# Substitutions in an antibody Fv against a UPF0147 family protein

The target is a UPF0147 family protein from Methanobrevibacter sp.: MSSQIDEVCEILDYIADNNTVPRNIREAAGDSSNLLKDEEQDQSIKISTVLGKLDEISNDPNIPVHARTLIWEVLSKLESI

The starting binder is an antibody Fv: VH: QVQLQQSDAELVKPGASVKISCKASGYTFTSNFMHWVKQKPEQGLEWIGYIDLEDGDTKYNEKFKGKATLTADKSSSTAYMQLNSLTSEDSAVYFCKMLDEEYWGQGTTLTVSS VL: DIVMTQSQKFMSTSLGNRVSVTCKASQNIMIVLAWFQQKPGQSPKTLIYSASYRHSGVPDRFTGSGSGTDFTLTINNVQSEDLAEYFCQQSYSTSLTFGGGTKLEIK

Structure prediction before any mutation:
């Protein structure tokens, strides 16, 4: 389970640092990665919060396809936990 | 949906310069990069550089610094690549491409002949 | 630079068969890999983006898999129109690099 969270955070950190991705998407990815890394919070709450945030931005019609597919991968990985 | 239309083939003499264009249509001109790629016959693909279509920021492969100059005209949704001091080694097909939805231009054949 | 390696330069198969084209990255690129097809005298056509997502209009018989450093394009039920060269490309870096290509011959 922690290796899946590590993989998810790696993807989110990449999005957050990729200047070809719109700022609102980069910020959402960074905030989600930081939340998932926060050991002070319950894992199921962290996962459900991140799922909701990322699902919302994945429906943005202006999100570039390379960012959207990475977000889909994150959603898929998180849902399997 | 997105289409990248490049300028026609060029036949030029050594030492000349050429400017190849790539017009994007069916696309919202945003913070996406236009990449340029070289393909020589029987050889692989080489990345030349990119230009940010919104603000004109560029990045070049070191191999092509001084050879290629990338510019863009935001009002016409057109990117340009100028190649200077042409030699036979510059004879190739040149492509523009975008990573958003992974679109390729049709290619522009450059022949440098003495 | 991120080096992309396609170890098979040439492959030969028969109609209806399944073939797999491989691509290896010199470092972890997550899933930020595209596959494209180039037929003689034509520009490249994108088949797969983000390792496994089919581009619009690409037949279901083309599938992509892998992540990290090892990637595979699988062509099921090979058709005569699949005669082409297949390239991988990473865009994990803004400095793009390409595999050397794999030429598929049918018959």

The site comprises target E10, I11, Y14, V65, H66, T69, L70, W72 and E73 in helices, and N19, T20, N62, I63 and P64 in loops. Numbering is sequential along each chain; binder residues are marked VH or VL, and unmarked residues are the target's.

All structures and outcomes here are computed predictions, not measurements. Each mutant is compared with the template, the best design so far.

## VH L99H

VH L99, in CDR-H3, only grazes V65. What does a polar ring do here?

Result: Predicted affinity is about unchanged, and the template stays. The histidine packs on P64, while VH F33 reaches N19, VH D100 reaches H66 and VH E102 reaches V65. VL N28 loses its hydrogen bond to E10, so gains and losses may cancel.

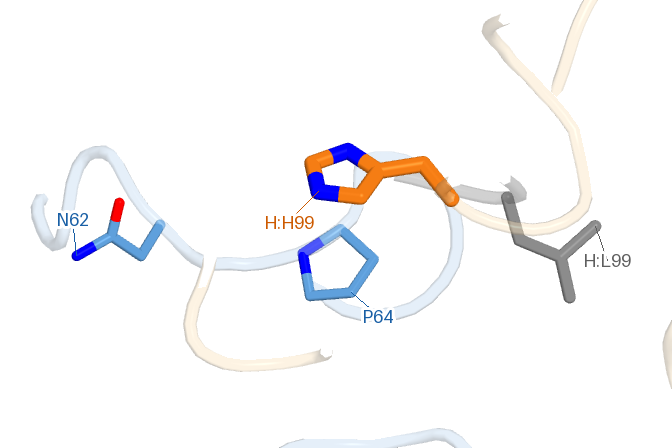
VH L99H near N62 and P64, with the old binder laid onto the new pose; old side chains are gray, new ones orange and target residues blue. These views use one predicted model apiece and draw its polar contacts as dashes; a bond that most other predictions lack is treated as absent in the text.

## VL S50R

VL S50, in CDR-L2, packs against T69 and hydrogen-bonds to it. How does a long, charged arginine compare?

Result: The mutant scores far below the template and has no reliable pose. Serine's snug position probably leaves too little room for arginine.

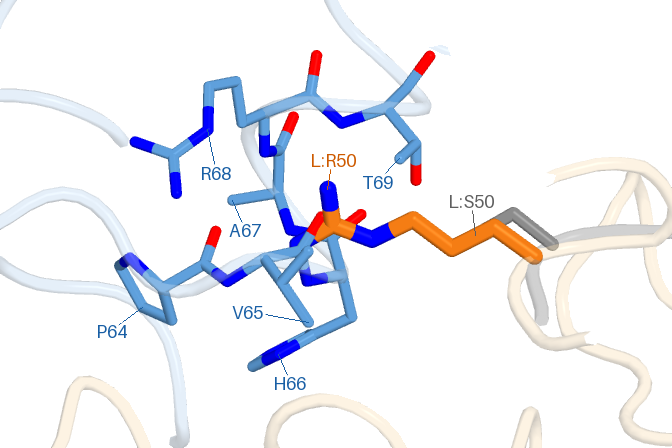
VL S50R laid onto the template's pose, beside target residues P64 through T69.

## VL S91A

VL S91, in CDR-L3, just brushes Y14. What happens without its hydroxyl?

Result: The mutant scores level with the template, which stays. Alanine brushes Y14 too, suggesting that the hydroxyl contributes little. Elsewhere, VH E102 gains contact with V65 and VL N28 loses its bond to E10.

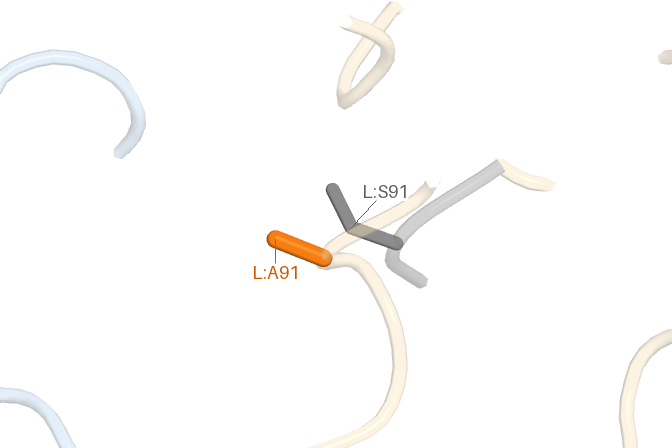
VL S91A, with no target residue close enough to draw.

## VL V32L

VL V32, in CDR-L1, packs on Y14. What follows from lengthening it by a carbon?

Result: The substitution is expected to enhance affinity, and this mutant becomes the template. Leucine keeps Y14 and adds H66 and L70, while VL I31 gains T69. The longer side chain apparently spans a gap between helices that valine leaves open.

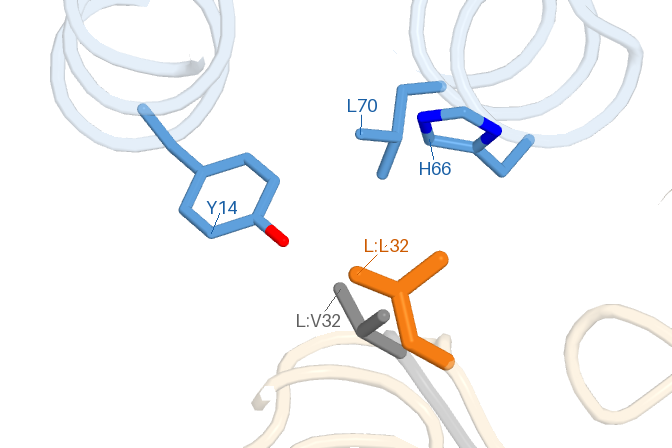
VL V32L among Y14, H66 and L70.

## VL Y92W

VL Y92, in CDR-L3, packs on Y14 and hydrogen-bonds to it through the backbone. What does a larger aromatic do?

Result: Predicted affinity decreases sharply, and no binding mode is modelled with confidence. Tryptophan's fused rings may be too broad for the space beside Y14.

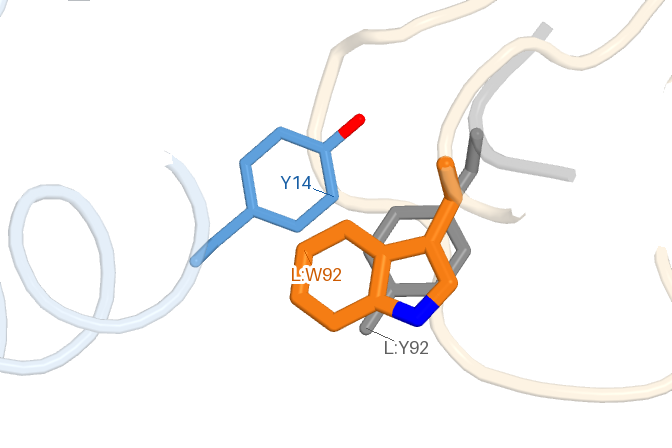
VL Y92W beside Y14.

## VH L99H with VL L32

In the current template, VH L99 has no stable target contact. How does histidine fare in this setting?

Result: The mutant scores below the template. Histidine only skims P64, V65 and H66. VH D100 gains H66 and VL T94 gains T20, but VL M30 loses E10 and VL I31 loses T69. A shifted pose may be costing more CDR-L1 packing than it repays.

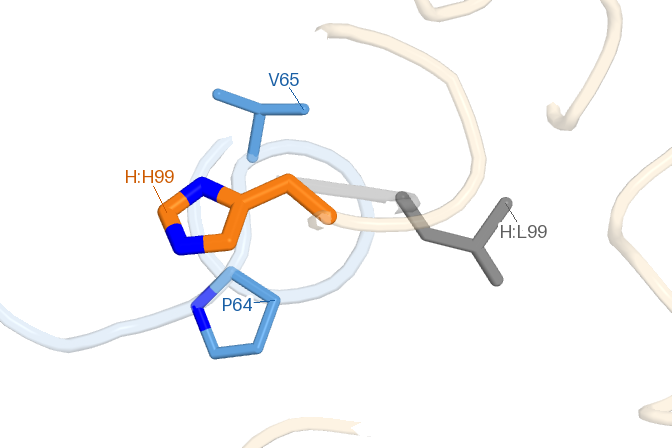
VH L99H near P64 and V65, with the old binder laid onto the new pose.

## VL Y92F

VL Y92 meets Y14 through packing and a backbone hydrogen bond. What if it keeps its ring but loses its hydroxyl?

Result: Predicted affinity holds steady, and tyrosine is retained. Phenylalanine preserves both interactions. Taken with the tryptophan mutant, this suggests that ring size matters and the hydroxyl does not.

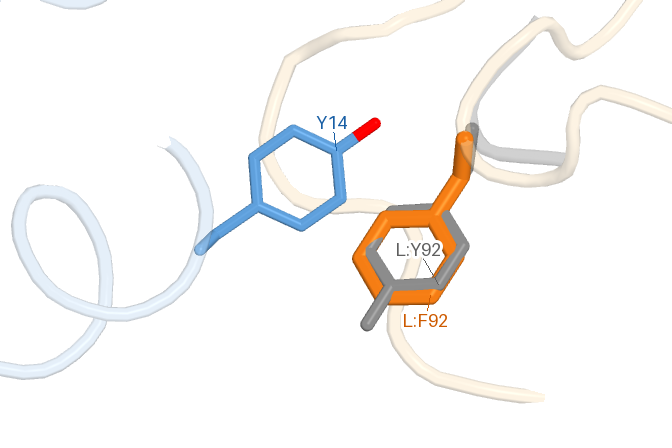
VL Y92F beside Y14.

## VL N28F

VL N28, in CDR-L1, now makes only glancing contact with E10. What difference does a hydrophobic ring make?

Result: The mutant scores about the same, so the template stands. Phenylalanine also merely grazes E10, probably because this peripheral position offers little surface to bury.

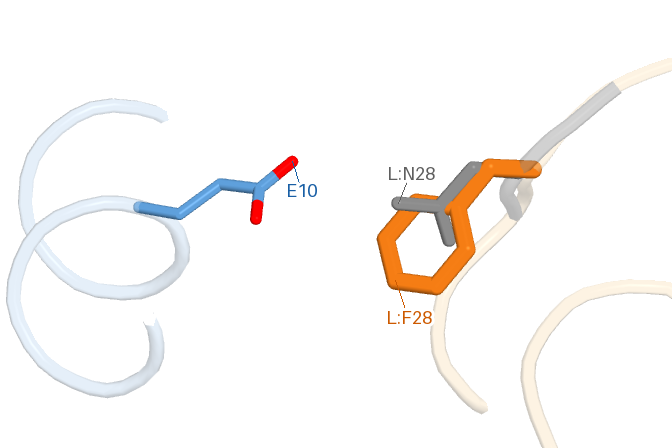
VL N28F near E10.

## VH E101P

VH E101, in CDR-H3, packs on V65 in the starting design but has no lasting contact in this template. What does proline change?

Result: Predicted affinity increases, making this the new template. Proline has no lasting contact either, so contacts do not explain the gain. Its ring restricts the backbone and might hold the loop in a suitable shape.

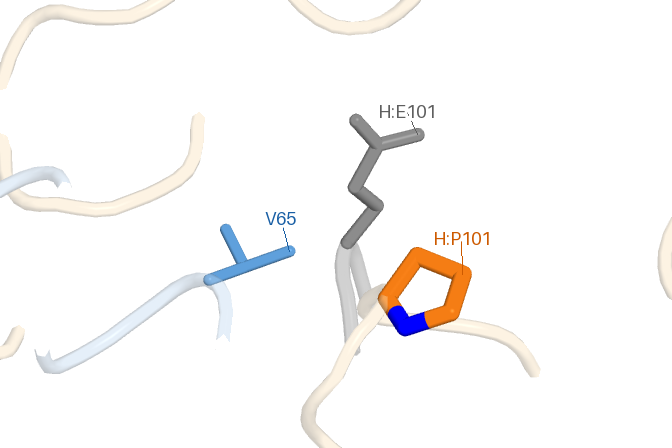
VH E101P near V65.

## VL Y53I

VL Y53, in CDR-L2, lies against T69 and W72. How does a branched aliphatic side chain compare?

Result: The substitution is expected to reduce affinity greatly. Isoleucine keeps T69 but misses W72, and the framework residue VL Y49 loses T69. A flat ring seems necessary to reach across to the target's tryptophan.

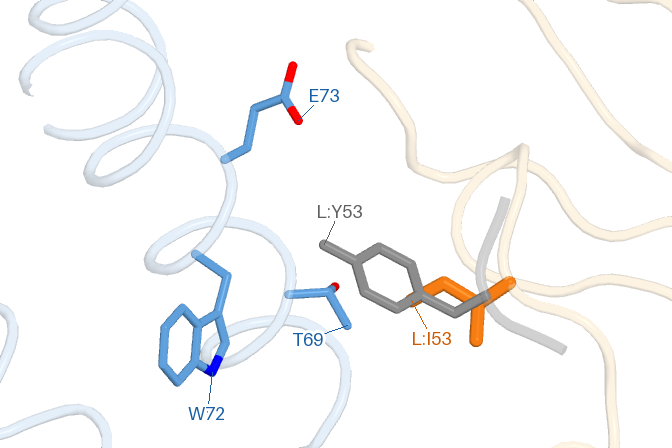
VL Y53I with T69, W72 and E73.

## VH D100M

VH D100, in CDR-H3, packs on P64, V65 and H66. It hydrogen-bonds to the backbone of V65 and H66, and also to the H66 side chain. What happens with methionine?

Result: The mutant scores far below the template, and its pose is uncertain. A carboxylate is well suited to the exposed backbone NH groups at the start of a helix, and methionine likely cannot replace those bonds.

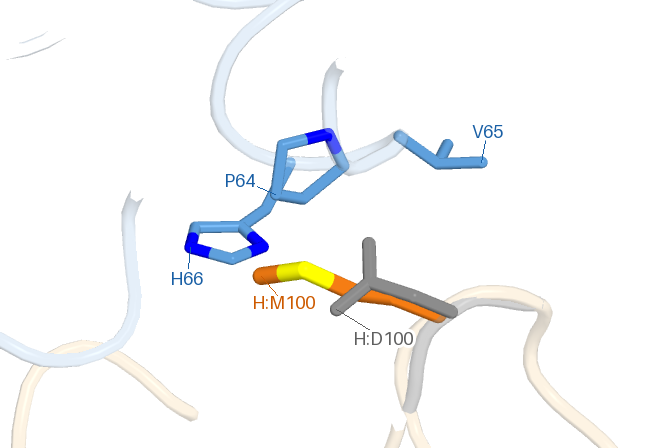
VH D100M laid onto the template's pose, near P64, V65 and H66.

## VL Y53F

VL Y53 rests on T69 and W72. What is the effect of removing only its hydroxyl?

Result: Predicted affinity decreases, though less than with isoleucine. Phenylalanine keeps both contacts, so they leave the drop unexplained. The hydroxyl may favor the polar surroundings of E73, to which this tyrosine hydrogen-bonds in the starting design.

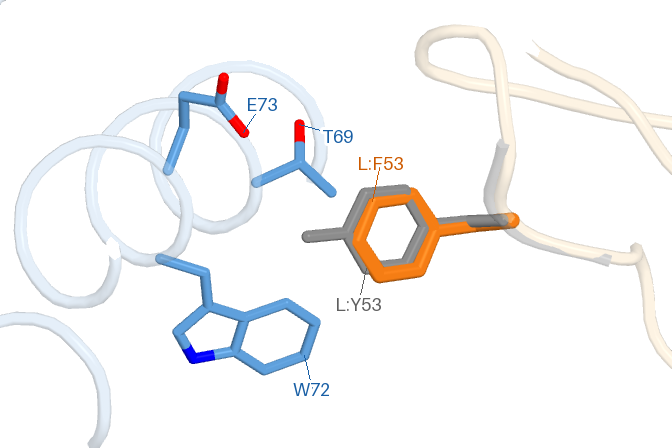
VL Y53F with T69, W72 and E73.

## VL H55F

VL H55, in CDR-L2, makes no consistent target contact. What does a nonpolar ring do in its place?

Result: The mutant scores on a par with the template and is not carried forward. Phenylalanine likewise stays clear of the target, which probably explains the indifference.

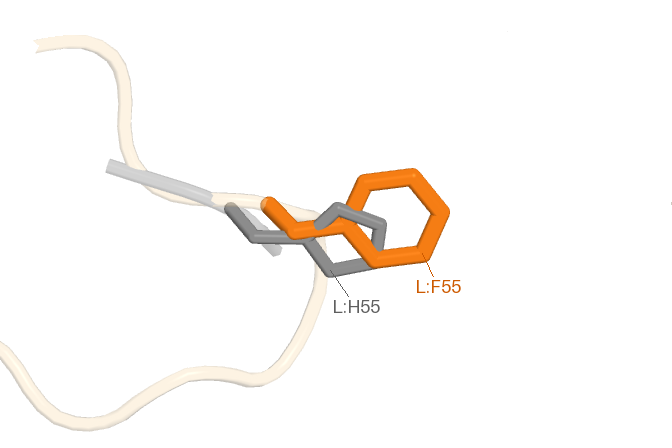
VL H55F, with no target residue within drawing range.

## VH L99H with VL L32 and VH P101

VH L99 still has no stable contact, but now sits two residues from a proline. How does histidine behave here?

Result: The substitution is expected to enhance affinity and joins the template. Histidine now packs on T20. The same substitution is thus neutral, unfavorable or favorable depending on its background; perhaps the proline shapes CDR-H3 so that the ring faces this target loop.

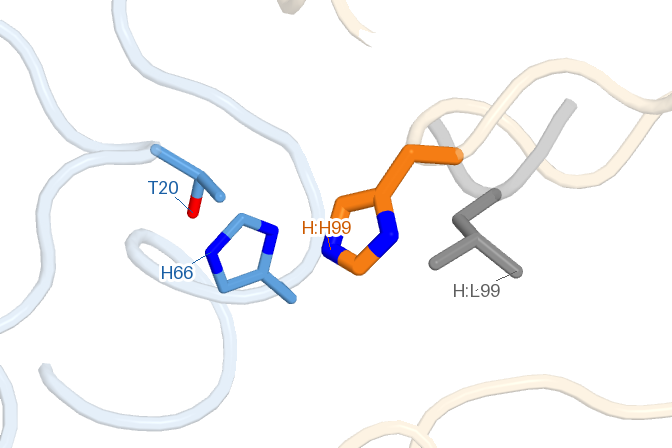
VH L99H with T20 and H66.

## VH P101S

VH P101 now lightly touches V65. What follows from a small, flexible serine?

Result: The mutant scores below the template. Serine makes no steady contact. VH H99 gains H66, but VH D100 loses its packing on V65 and its bond to the H66 backbone, and VL M30 loses L70. Serine and proline both lack glutamate's charge, so proline's advantage plausibly lies in bracing the neighboring aspartate.

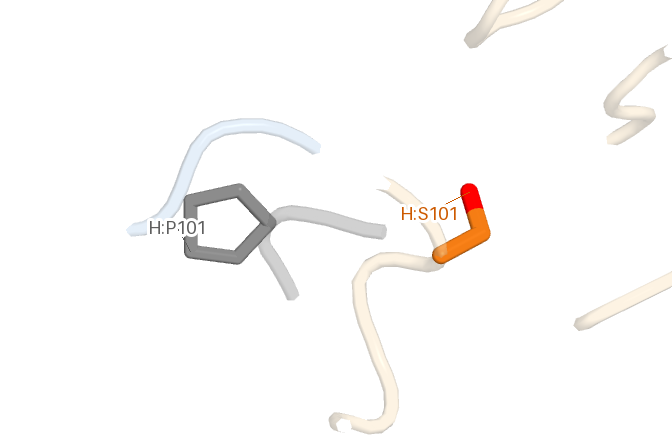
VH P101S, with the old binder laid onto the new pose and no target residue near enough to draw.

## VL L32Q

VL L32 packs on Y14 and L70. How does a polar side chain of similar size compare?

Result: Predicted affinity barely moves, and leucine stays. Glutamine keeps both contacts, although VH D100 loses a hydrogen bond to H66 and VL M30 loses L70. Given the valine comparison, reach appears to matter more here than hydrophobicity.

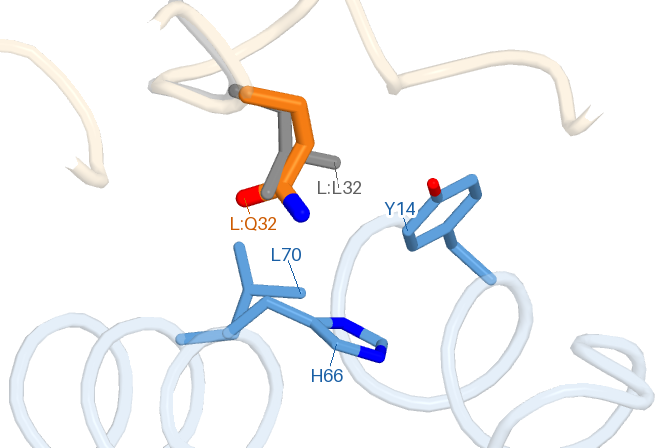
VL L32Q among Y14, H66 and L70.

## What the target wants

The best design carries VL V32L, VH E101P and VH L99H. It scores far above the starting Fv, with a confidently modelled interface: VH: QVQLQQSDAELVKPGASVKISCKASGYTFTSNFMHWVKQKPEQGLEWIGYIDLEDGDTKYNEKFKGKATLTADKSSSTAYMQLNSLTSEDSAVYFCKMHDPEYWGQGTTLTVSS VL: DIVMTQSQKFMSTSLGNRVSVTCKASQNIMILLAWFQQKPGQSPKTLIYSASYRHSGVPDRFTGSGSGTDFTLTINNVQSEDLAEYFCQQSYSTSLTFGGGTKLEIK

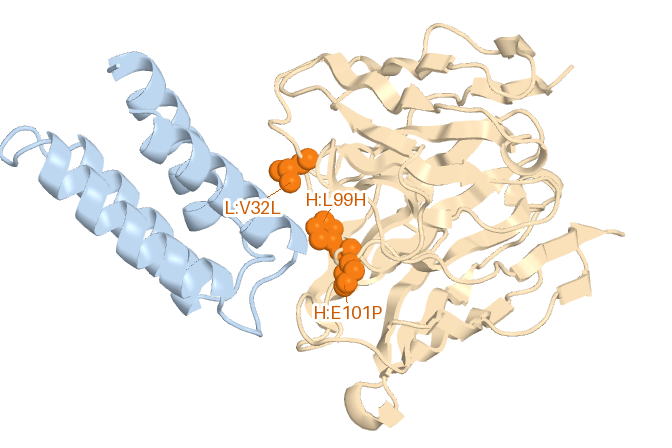
The final complex, with the target pale blue, the binder pale orange and side chains that differ from the start as orange spheres.

The predictions favor an aspartate at VH 100, bonded to the start of the helix at V65 and H66, with proline beside it at VH 101. In that setting, histidine at VH 99 joins VH F33 against T20.

Around Y14 and L70, where VL M30 and VL I31 also pack, they favor a side chain with the reach of leucine or glutamine at VL 32, and tyrosine or phenylalanine at VL 92. Along T69 and W72, they favor a small hydrogen-bonding serine at VL 50 and tyrosine at VL 53.

They argue against arginine at VL 50, tryptophan at VL 92, losing the ring or hydroxyl at VL 53, and giving up the VH 100 carboxylate or the VH 101 proline. The substitutions tried at VL 28, 55 and 91 make little predicted difference.